Varying a nanobody against a DUF4288 protein

The surface our nanobody covers has two parts. One is a set of strands rich in aromatic side chains, and the other is a stretch of loop and helix with many polar and charged groups. Both belong to our target, a DUF4288 domain-containing protein from Verrucomicrobiae.

Here is the target sequence: MYSNYSSRLVYWANVEFSYEPGSRHHGEYEGGFVYCFVQASDARDALEQFQIEFAGRKLGIRFIEFISLYADVPWQSEKDQLHYDKIAARASTSEEVIFDSFEIYERR

And here is the starting nanobody: QLQLVESGGGLVQAGGSMRLSCAASGSFRFQEFGWHRQAPGKQRELVAAINSDGTTYDDSVKGRFTISRDNTKNTVYLQMNSLKVEDTAVYYCARGHPITNEYIYWGQGTQVTVSS

Predicted structure:
């Protein structure tokens, strides 16, 4: 395969998900939110990659707050920028979707 | 779903204290939260804000109000001390959008009435 990785940039998204049948926590927790990062050619490509990854983990996508080019973030917090810059850097050298920590809803 | 629910408002005498709470759902960690207020006939104004770096306050409340948060409960607080009649307003919790930095997620508001 001849892909041009220099034309792909890091995109990220905040995704609300549900634990579907077959997932580790199905029946224990409803779901939550997670930030996810991927190299992609545009936002549509990033969405497709996130959809594949979530499906493979048996996580249903319930809501996407945003999908955006990571480099465009107008950071208001240096602490947050330092944290997410590290994750984005990992994503920039990987062909996989990279997740931050999962924020799981409290038990019902 | 991203929701904010305020509570804790009511009637209090001047010089008194009151604590407002804002329960948030969804991703909480890095976003800026702000308490805003709107008195009758006035524009909504930012009173206090908190993010991962710290807090900011409007000059009219500095030293009297304290914004804080408990990440384990996904709750933001506004402790209001030495209340004045001019603090009477509907108080709103609001949360910034991570990409635009605009306050676009709002609660329903809670009334604070300070009587002399």
């Amino acid at each position: 395969m001849y892909s041009n990785y220099s034309s792909r940039l890091v995109y990220w998204a905040n995704v609300e998900f549900s634990y579907e049948p077959g997932s580790r926590h199905h029946g224990e927790y409803e779901g939550g939110f997670v930030y996810c990062f991927v190299q992609a050619s545009d936002a549509r490509d990033a969405l497709e990659q996130f959809q594949i990854e979530f499906a493979g983990r048996k996580l249903g996508i319930r809501f996407i707050e945003f999908i955006s080019l990571y480099a465009d973030v107008p950071w208001q917090s240096e602490k947050d920028q330092l944290h997410y810059d590290k994750i984005a850097a990992r994503a920039s050298t990987s062909e996989e979707v990279i997740f931050d920590s999962f924020e799981i809803y409290e038990r019902r | 779903q991203l929701q904010l629910v305020e509570s804790g408002g009511g009637l209090v005498q001047a010089g008194g204290s009151m604590r407002l709470s804002c329960a948030a759902s969804g991703s909480f960690r890095f976003q800026e939260f702000g308490w805003h207020r709107q008195a009758p006939g006035k524009q909504r104004e930012l009173v206090a804000a908190i993010n991962s770096d710290g807090t900011t306050y409007d000059d009219s409340v500095k030293g009297r109000f304290t914004i804080s948060r408990d990440n384990t409960k996904n709750t933001v607080y506004l402790q209001m001390n030495s209340l004045k009649v001019e603090d009477t307003a509907v108080y709103y919790c609001a949360r910034g959008h991570p990409i635009t930095n605009e306050y676009i997620y709002w609660g329903q508001g809670t009334q604070v009435t300070v009587s002399s």

All the structures and binding effects I describe are computed by a model, and none is measured at the bench. Residues are numbered sequentially along each chain, with no antibody numbering scheme.

At the start, the binder's CDR3 loop lies against the target's Trp12, Glu65 and Phe66. CDR2 meets the target from Ser77 to Asp80, and CDR1 spans its Phe33, Tyr84 and Glu103. Each step makes one mutation in the best design so far.

We begin in CDR3 with I99P, and predicted affinity is higher. The isoleucine rests on the target's Trp12, Phe66 and Ser68. Proline keeps the latter two, while the binder's neighbouring Pro98 takes over Trp12 and leaves Glu65. A stiffer loop may seat Pro98 well enough to outweigh a lost salt bridge from binder Arg29 to target Glu103. We carry Pro99 forward.

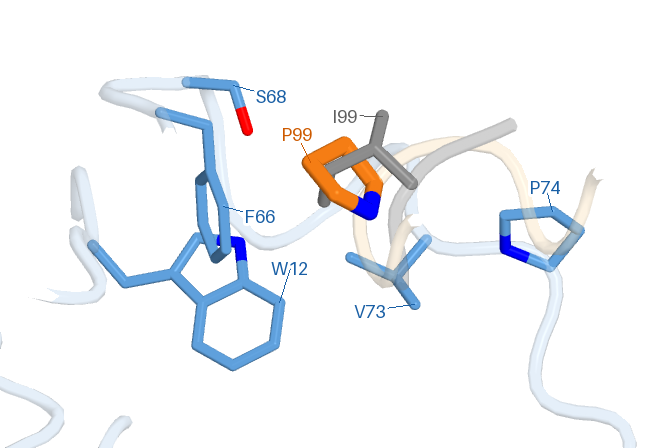
I99P, with the old side chain in gray, the new one in orange, and target residues including Trp12, Phe66 and Ser68 in blue. The close-ups each come from a single predicted structure, whose polar contacts are dashed; some don't hold up in repeat predictions, and the text doesn't count them.

Next door, P98T makes predicted binding weaker. Threonine still touches the target's Trp12 but trades Phe66 for Trp75, and binder Pro99 comes off target Ser68. A new hydrogen bond from binder His97 to target Glu65 does not compensate. The proline ring probably fits this aromatic patch better, so it stays.

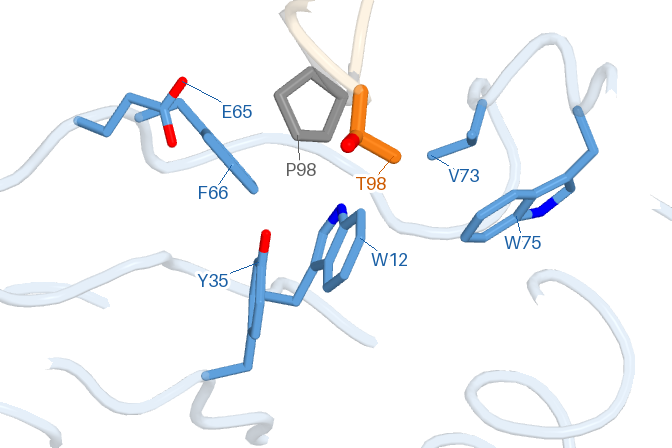
P98T among target residues Trp12, Glu65, Phe66 and Trp75.

With P99L, predicted affinity is far lower. Leucine reaches the same target residues, Phe66 and Ser68, but binder Pro98 loses target Trp12, and binder Ser27 loses a hydrogen bond to target Asn14. Neither isoleucine nor leucine here puts Pro98 on Trp12, which suggests that Pro99 works by shaping the loop.

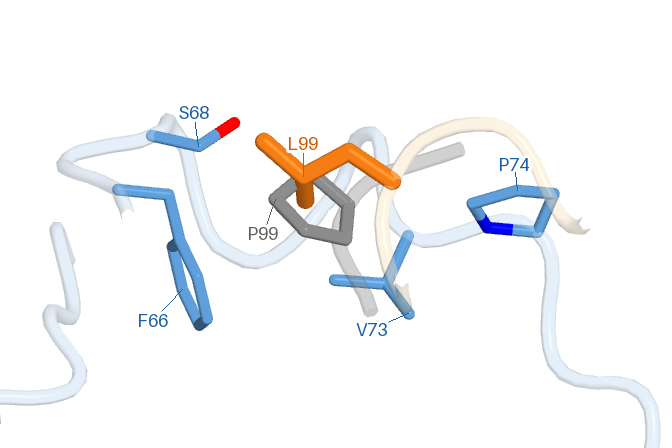
P99L beside the target's Phe66, Ser68, Val73 and Pro74.

T100A, also in CDR3, is predicted to be deleterious. Both side chains only graze the target's Pro74, and the binder even gains contacts, from His97 to target Glu65 and from Asn101 to target Pro74. The contacts do not explain this result.

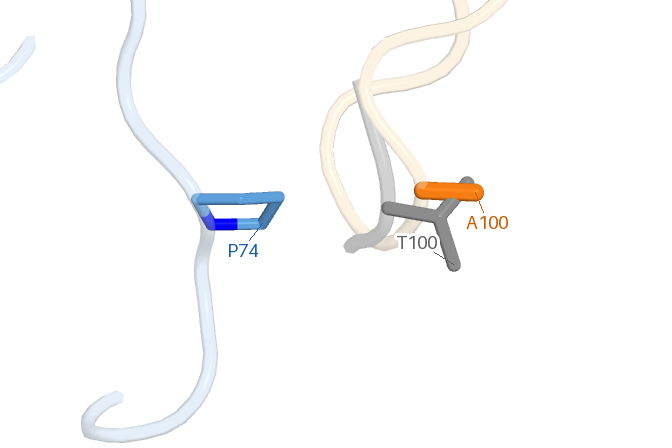
T100A next to the target's Pro74.

In CDR2, D53L leaves the design much less likely to bind, by the model. Aspartate hydrogen-bonds to the target's Ser77 and to the backbone of Glu78 and Lys79, where a helix begins. The exposed amide groups at the start of a helix are natural partners for a carboxylate. Leucine leans on Ser77 but can make none of those bonds.

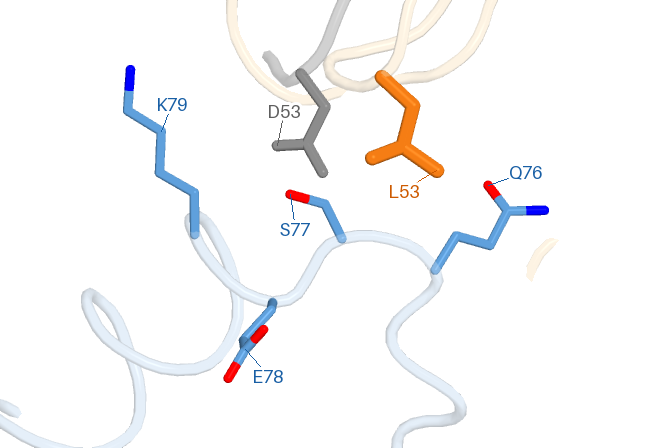
D53L with target residues Gln76, Ser77, Glu78 and Lys79.

Back in CDR3, H97I makes predicted binding far weaker. Histidine lies against the target's Phe66, whereas with isoleucine the model cannot place the binder reliably. A flat, polar ring may suit this spot better than a branched hydrocarbon, but we have no new contacts to check that against.

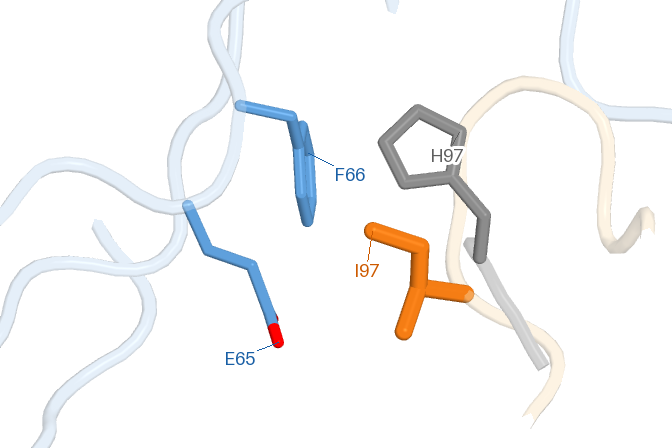
H97I near the target's Glu65 and Phe66.

The CDR1 mutation S27R is predicted to be neutral. Serine hydrogen-bonds to the target's Asn14 and Glu103 and touches Phe33. Arginine instead lies along Asn14, Phe33 and Tyr35 and forms a salt bridge with target Asp100. Meanwhile, binder Gln1 lets go of target Glu16, and binder Leu2 of Phe33. Gains and losses seem to cancel, and we keep serine.

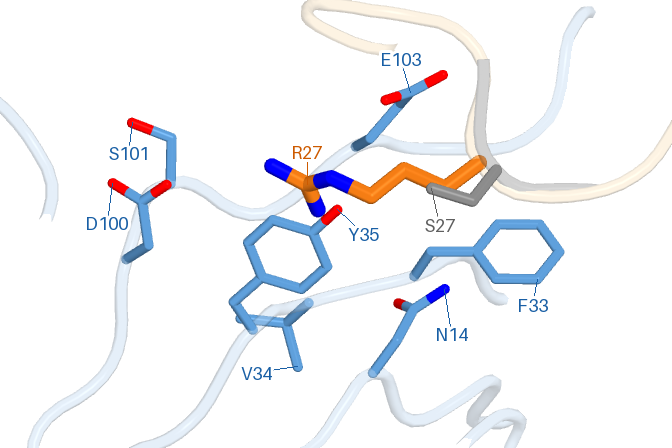
S27R amid target residues Asn14, Phe33, Tyr35, Asp100 and Glu103.

Predicted affinity is lower with Y105H, at the end of CDR3. Tyrosine both presses against the target's Glu65 and hydrogen-bonds to it. Histidine finds no lasting contact, probably because it is too short to reach where the tyrosine hydroxyl does.

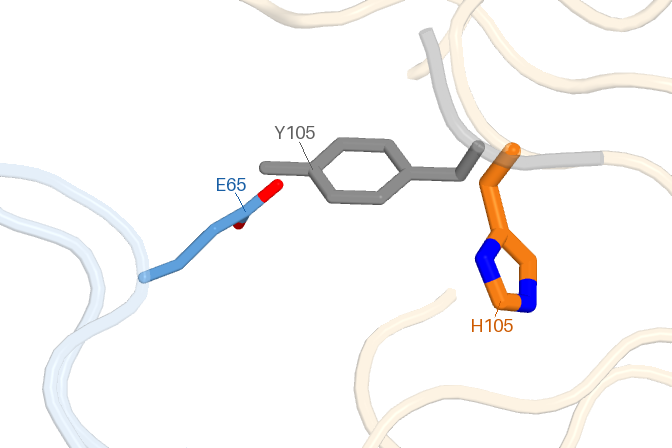
Y105H and the target's Glu65.

N51H, in CDR2, is predicted to be deleterious. Asparagine only brushes the target's Ser77, and histidine settles on no target residue. So little contact changes that the cause is unclear, though the larger ring might disturb the loop.

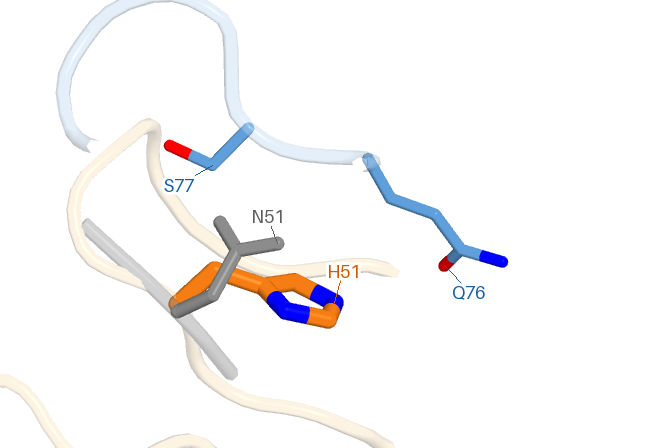
N51H beside target residues Gln76 and Ser77.

Now take F30R in CDR1, which makes the design more likely to bind, by the model. Phenylalanine merely skims the target's Asp80, Tyr84 and Asp100. Arginine forms a salt bridge with Asp80, hydrogen-bonds to His83, and lies against His83 and Tyr84 on the target's helix. A polar residue plausibly suits these acidic surroundings better than a poorly buried hydrophobic ring. Arg30 joins Pro99 in the best design so far.

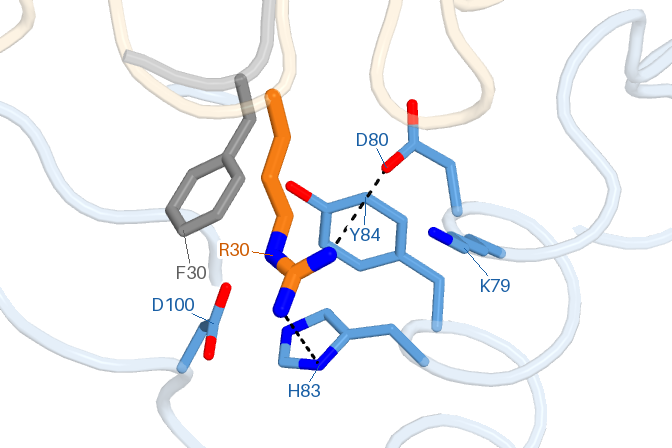
F30R with the target's Asp80, His83, Tyr84 and Asp100.

With D53N in CDR2, predicted binding is weaker. Asparagine keeps the hydrogen bonds to the target's Ser77 and the Lys79 backbone, but loses the one to the Glu78 backbone, along with the packing against Lys79. Since the shape hardly changes, I infer that the charged carboxylate matters. That fits leucine, which keeps less and costs more.

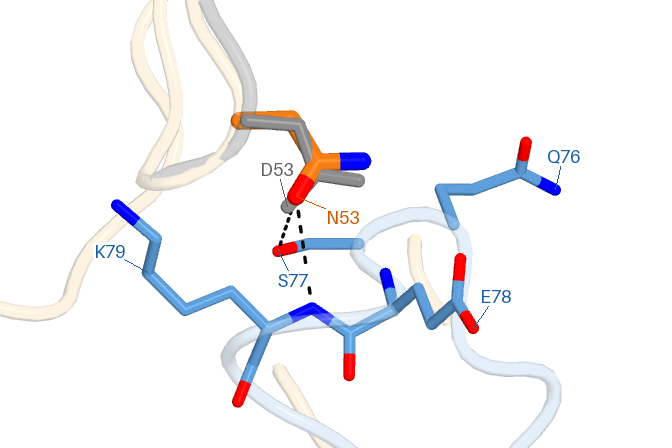
D53N alongside target residues Ser77, Glu78 and Lys79.

S27W, in CDR1, lowers predicted affinity. Tryptophan spreads over the target's Phe33, Val34 and Glu103 but gives up serine's hydrogen bond to Asn14, and binder Asp53 no longer packs against target Lys79. Size alone is an unlikely cause, because arginine is tolerated. Perhaps tryptophan suffers from offering no polar bond in exchange.

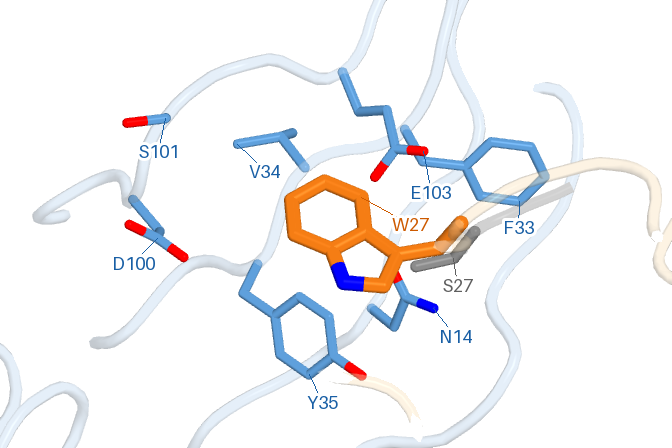
S27W among the target's Asn14, Phe33, Val34 and Glu103.

The charge reversal E32K, in CDR1, is predicted to be beneficial. Glutamate hardly reaches the target's Gln76, while lysine hydrogen-bonds to it, and binder Asn101 gains a hydrogen bond to the backbone of target Pro74. Removing a negative charge may also help against this acidic site. We carry Lys32 forward.

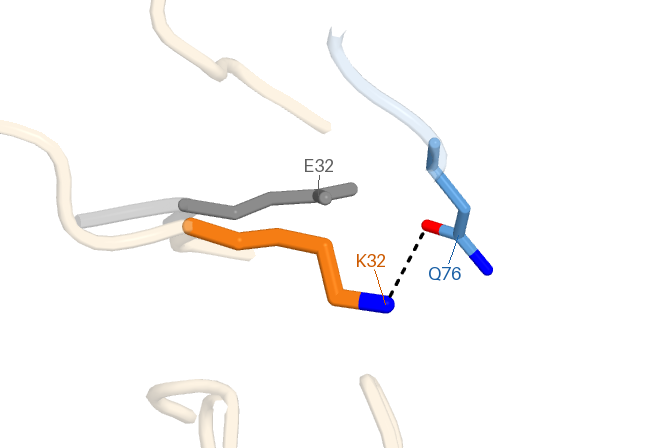
E32K next to the target's Gln76.

N101K, in CDR3, leaves predicted affinity about the same. Lysine lacks asparagine's hydrogen bond to the backbone of target Pro74, but rests against both Pro74 and Gln76. The added packing may offset the lost bond, and asparagine stays.

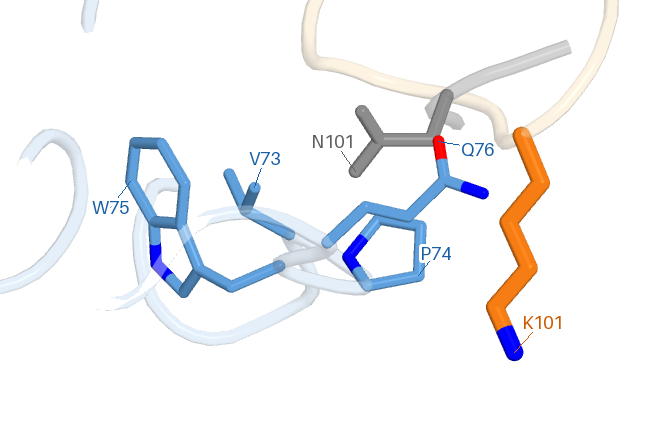
N101K along target residues Val73, Pro74, Trp75 and Gln76.

After S52D in CDR2, the design is about as likely to bind as before, by the model. Serine hydrogen-bonds to the target's Asp80, and aspartate sits against it, negative beside negative. We would expect a penalty, and the contacts do not tell us why none appears. We keep serine.

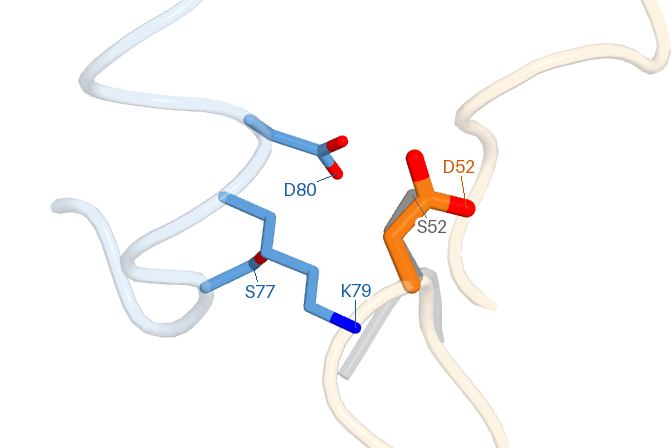
S52D near the target's Ser77, Lys79 and Asp80.

Returning to CDR1, R30S is predicted to be neutral. The salt bridge to target Asp80 and the contacts with His83 disappear, and serine hydrogen-bonds to target Tyr84 instead. Binder Leu2 also leaves target Phe33. Apparently the salt bridge is dispensable in this design, though Arg30 stays.

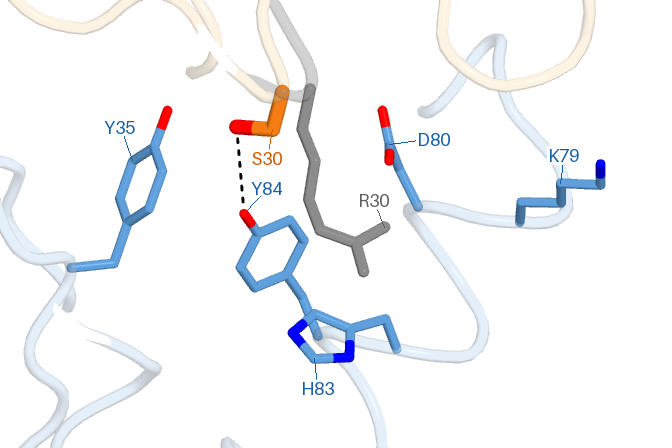
R30S with target residues Asp80, His83 and Tyr84.

R30G removes that side chain altogether, and predicted binding is essentially unchanged. Glycine has only a glancing contact with target Asp80, and binder Leu2 again leaves target Phe33. So the gain from F30R may owe more to removing phenylalanine than to arginine's bonds, although serine and glycine are tested only with Lys32 present. Arginine remains.

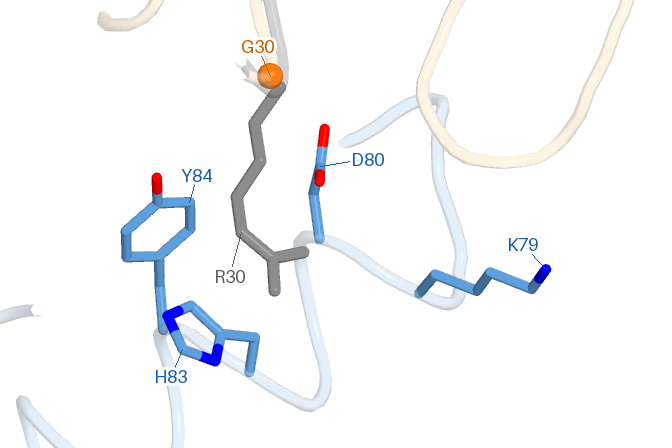
R30G beside the target's Lys79, Asp80, His83 and Tyr84.

The best design overall combines I99P, F30R and E32K. Its predicted binding is far stronger than that of the start, and its interface is modelled with confidence.

Here is its sequence: QLQLVESGGGLVQAGGSMRLSCAASGSFRRQKFGWHRQAPGKQRELVAAINSDGTTYDDSVKGRFTISRDNTKNTVYLQMNSLKVEDTAVYYCARGHPPTNEYIYWGQGTQVTVSS

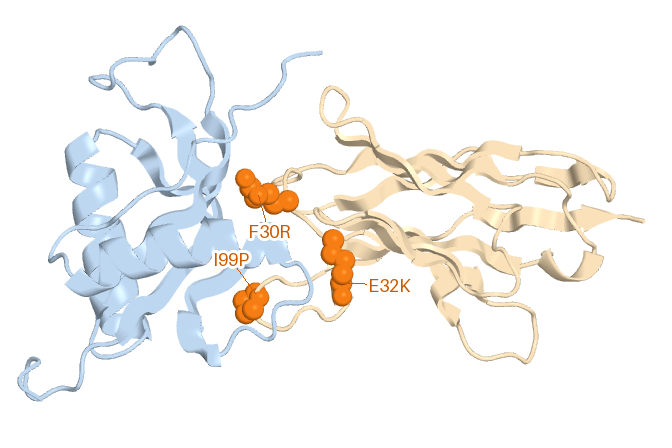
The whole final complex, with the target in pale blue, the binder in pale orange, and the side chains changed by F30R, E32K and I99P as orange spheres.

So what does this target want from a binder? Over its Trp12 and Phe66, the predictions favor compact rings in CDR3, namely His97, Pro98 and Pro99, with the binder's Tyr105 reaching target Glu65. At the start of the target's helix, they favor the carboxylate of binder Asp53, and near target Gln76, lysine over glutamate at binder position 32. The modelled interface also has binder Leu2 on target Phe33 and Phe63, and binder Arg95 paired with target Glu65, though no step tests these.

Other binder positions allow more choice. Position 30 accepts arginine, serine or glycine, position 27 serine or arginine, position 52 serine or aspartate, and position 101 asparagine or lysine. The predictions favor keeping Asn51 and Thr100 despite their slight contact, and avoiding phenylalanine at 30 and tryptophan at 27. Above all, they argue against putting a branched hydrophobic side chain in place of the binder's Asp53, His97 or Pro99.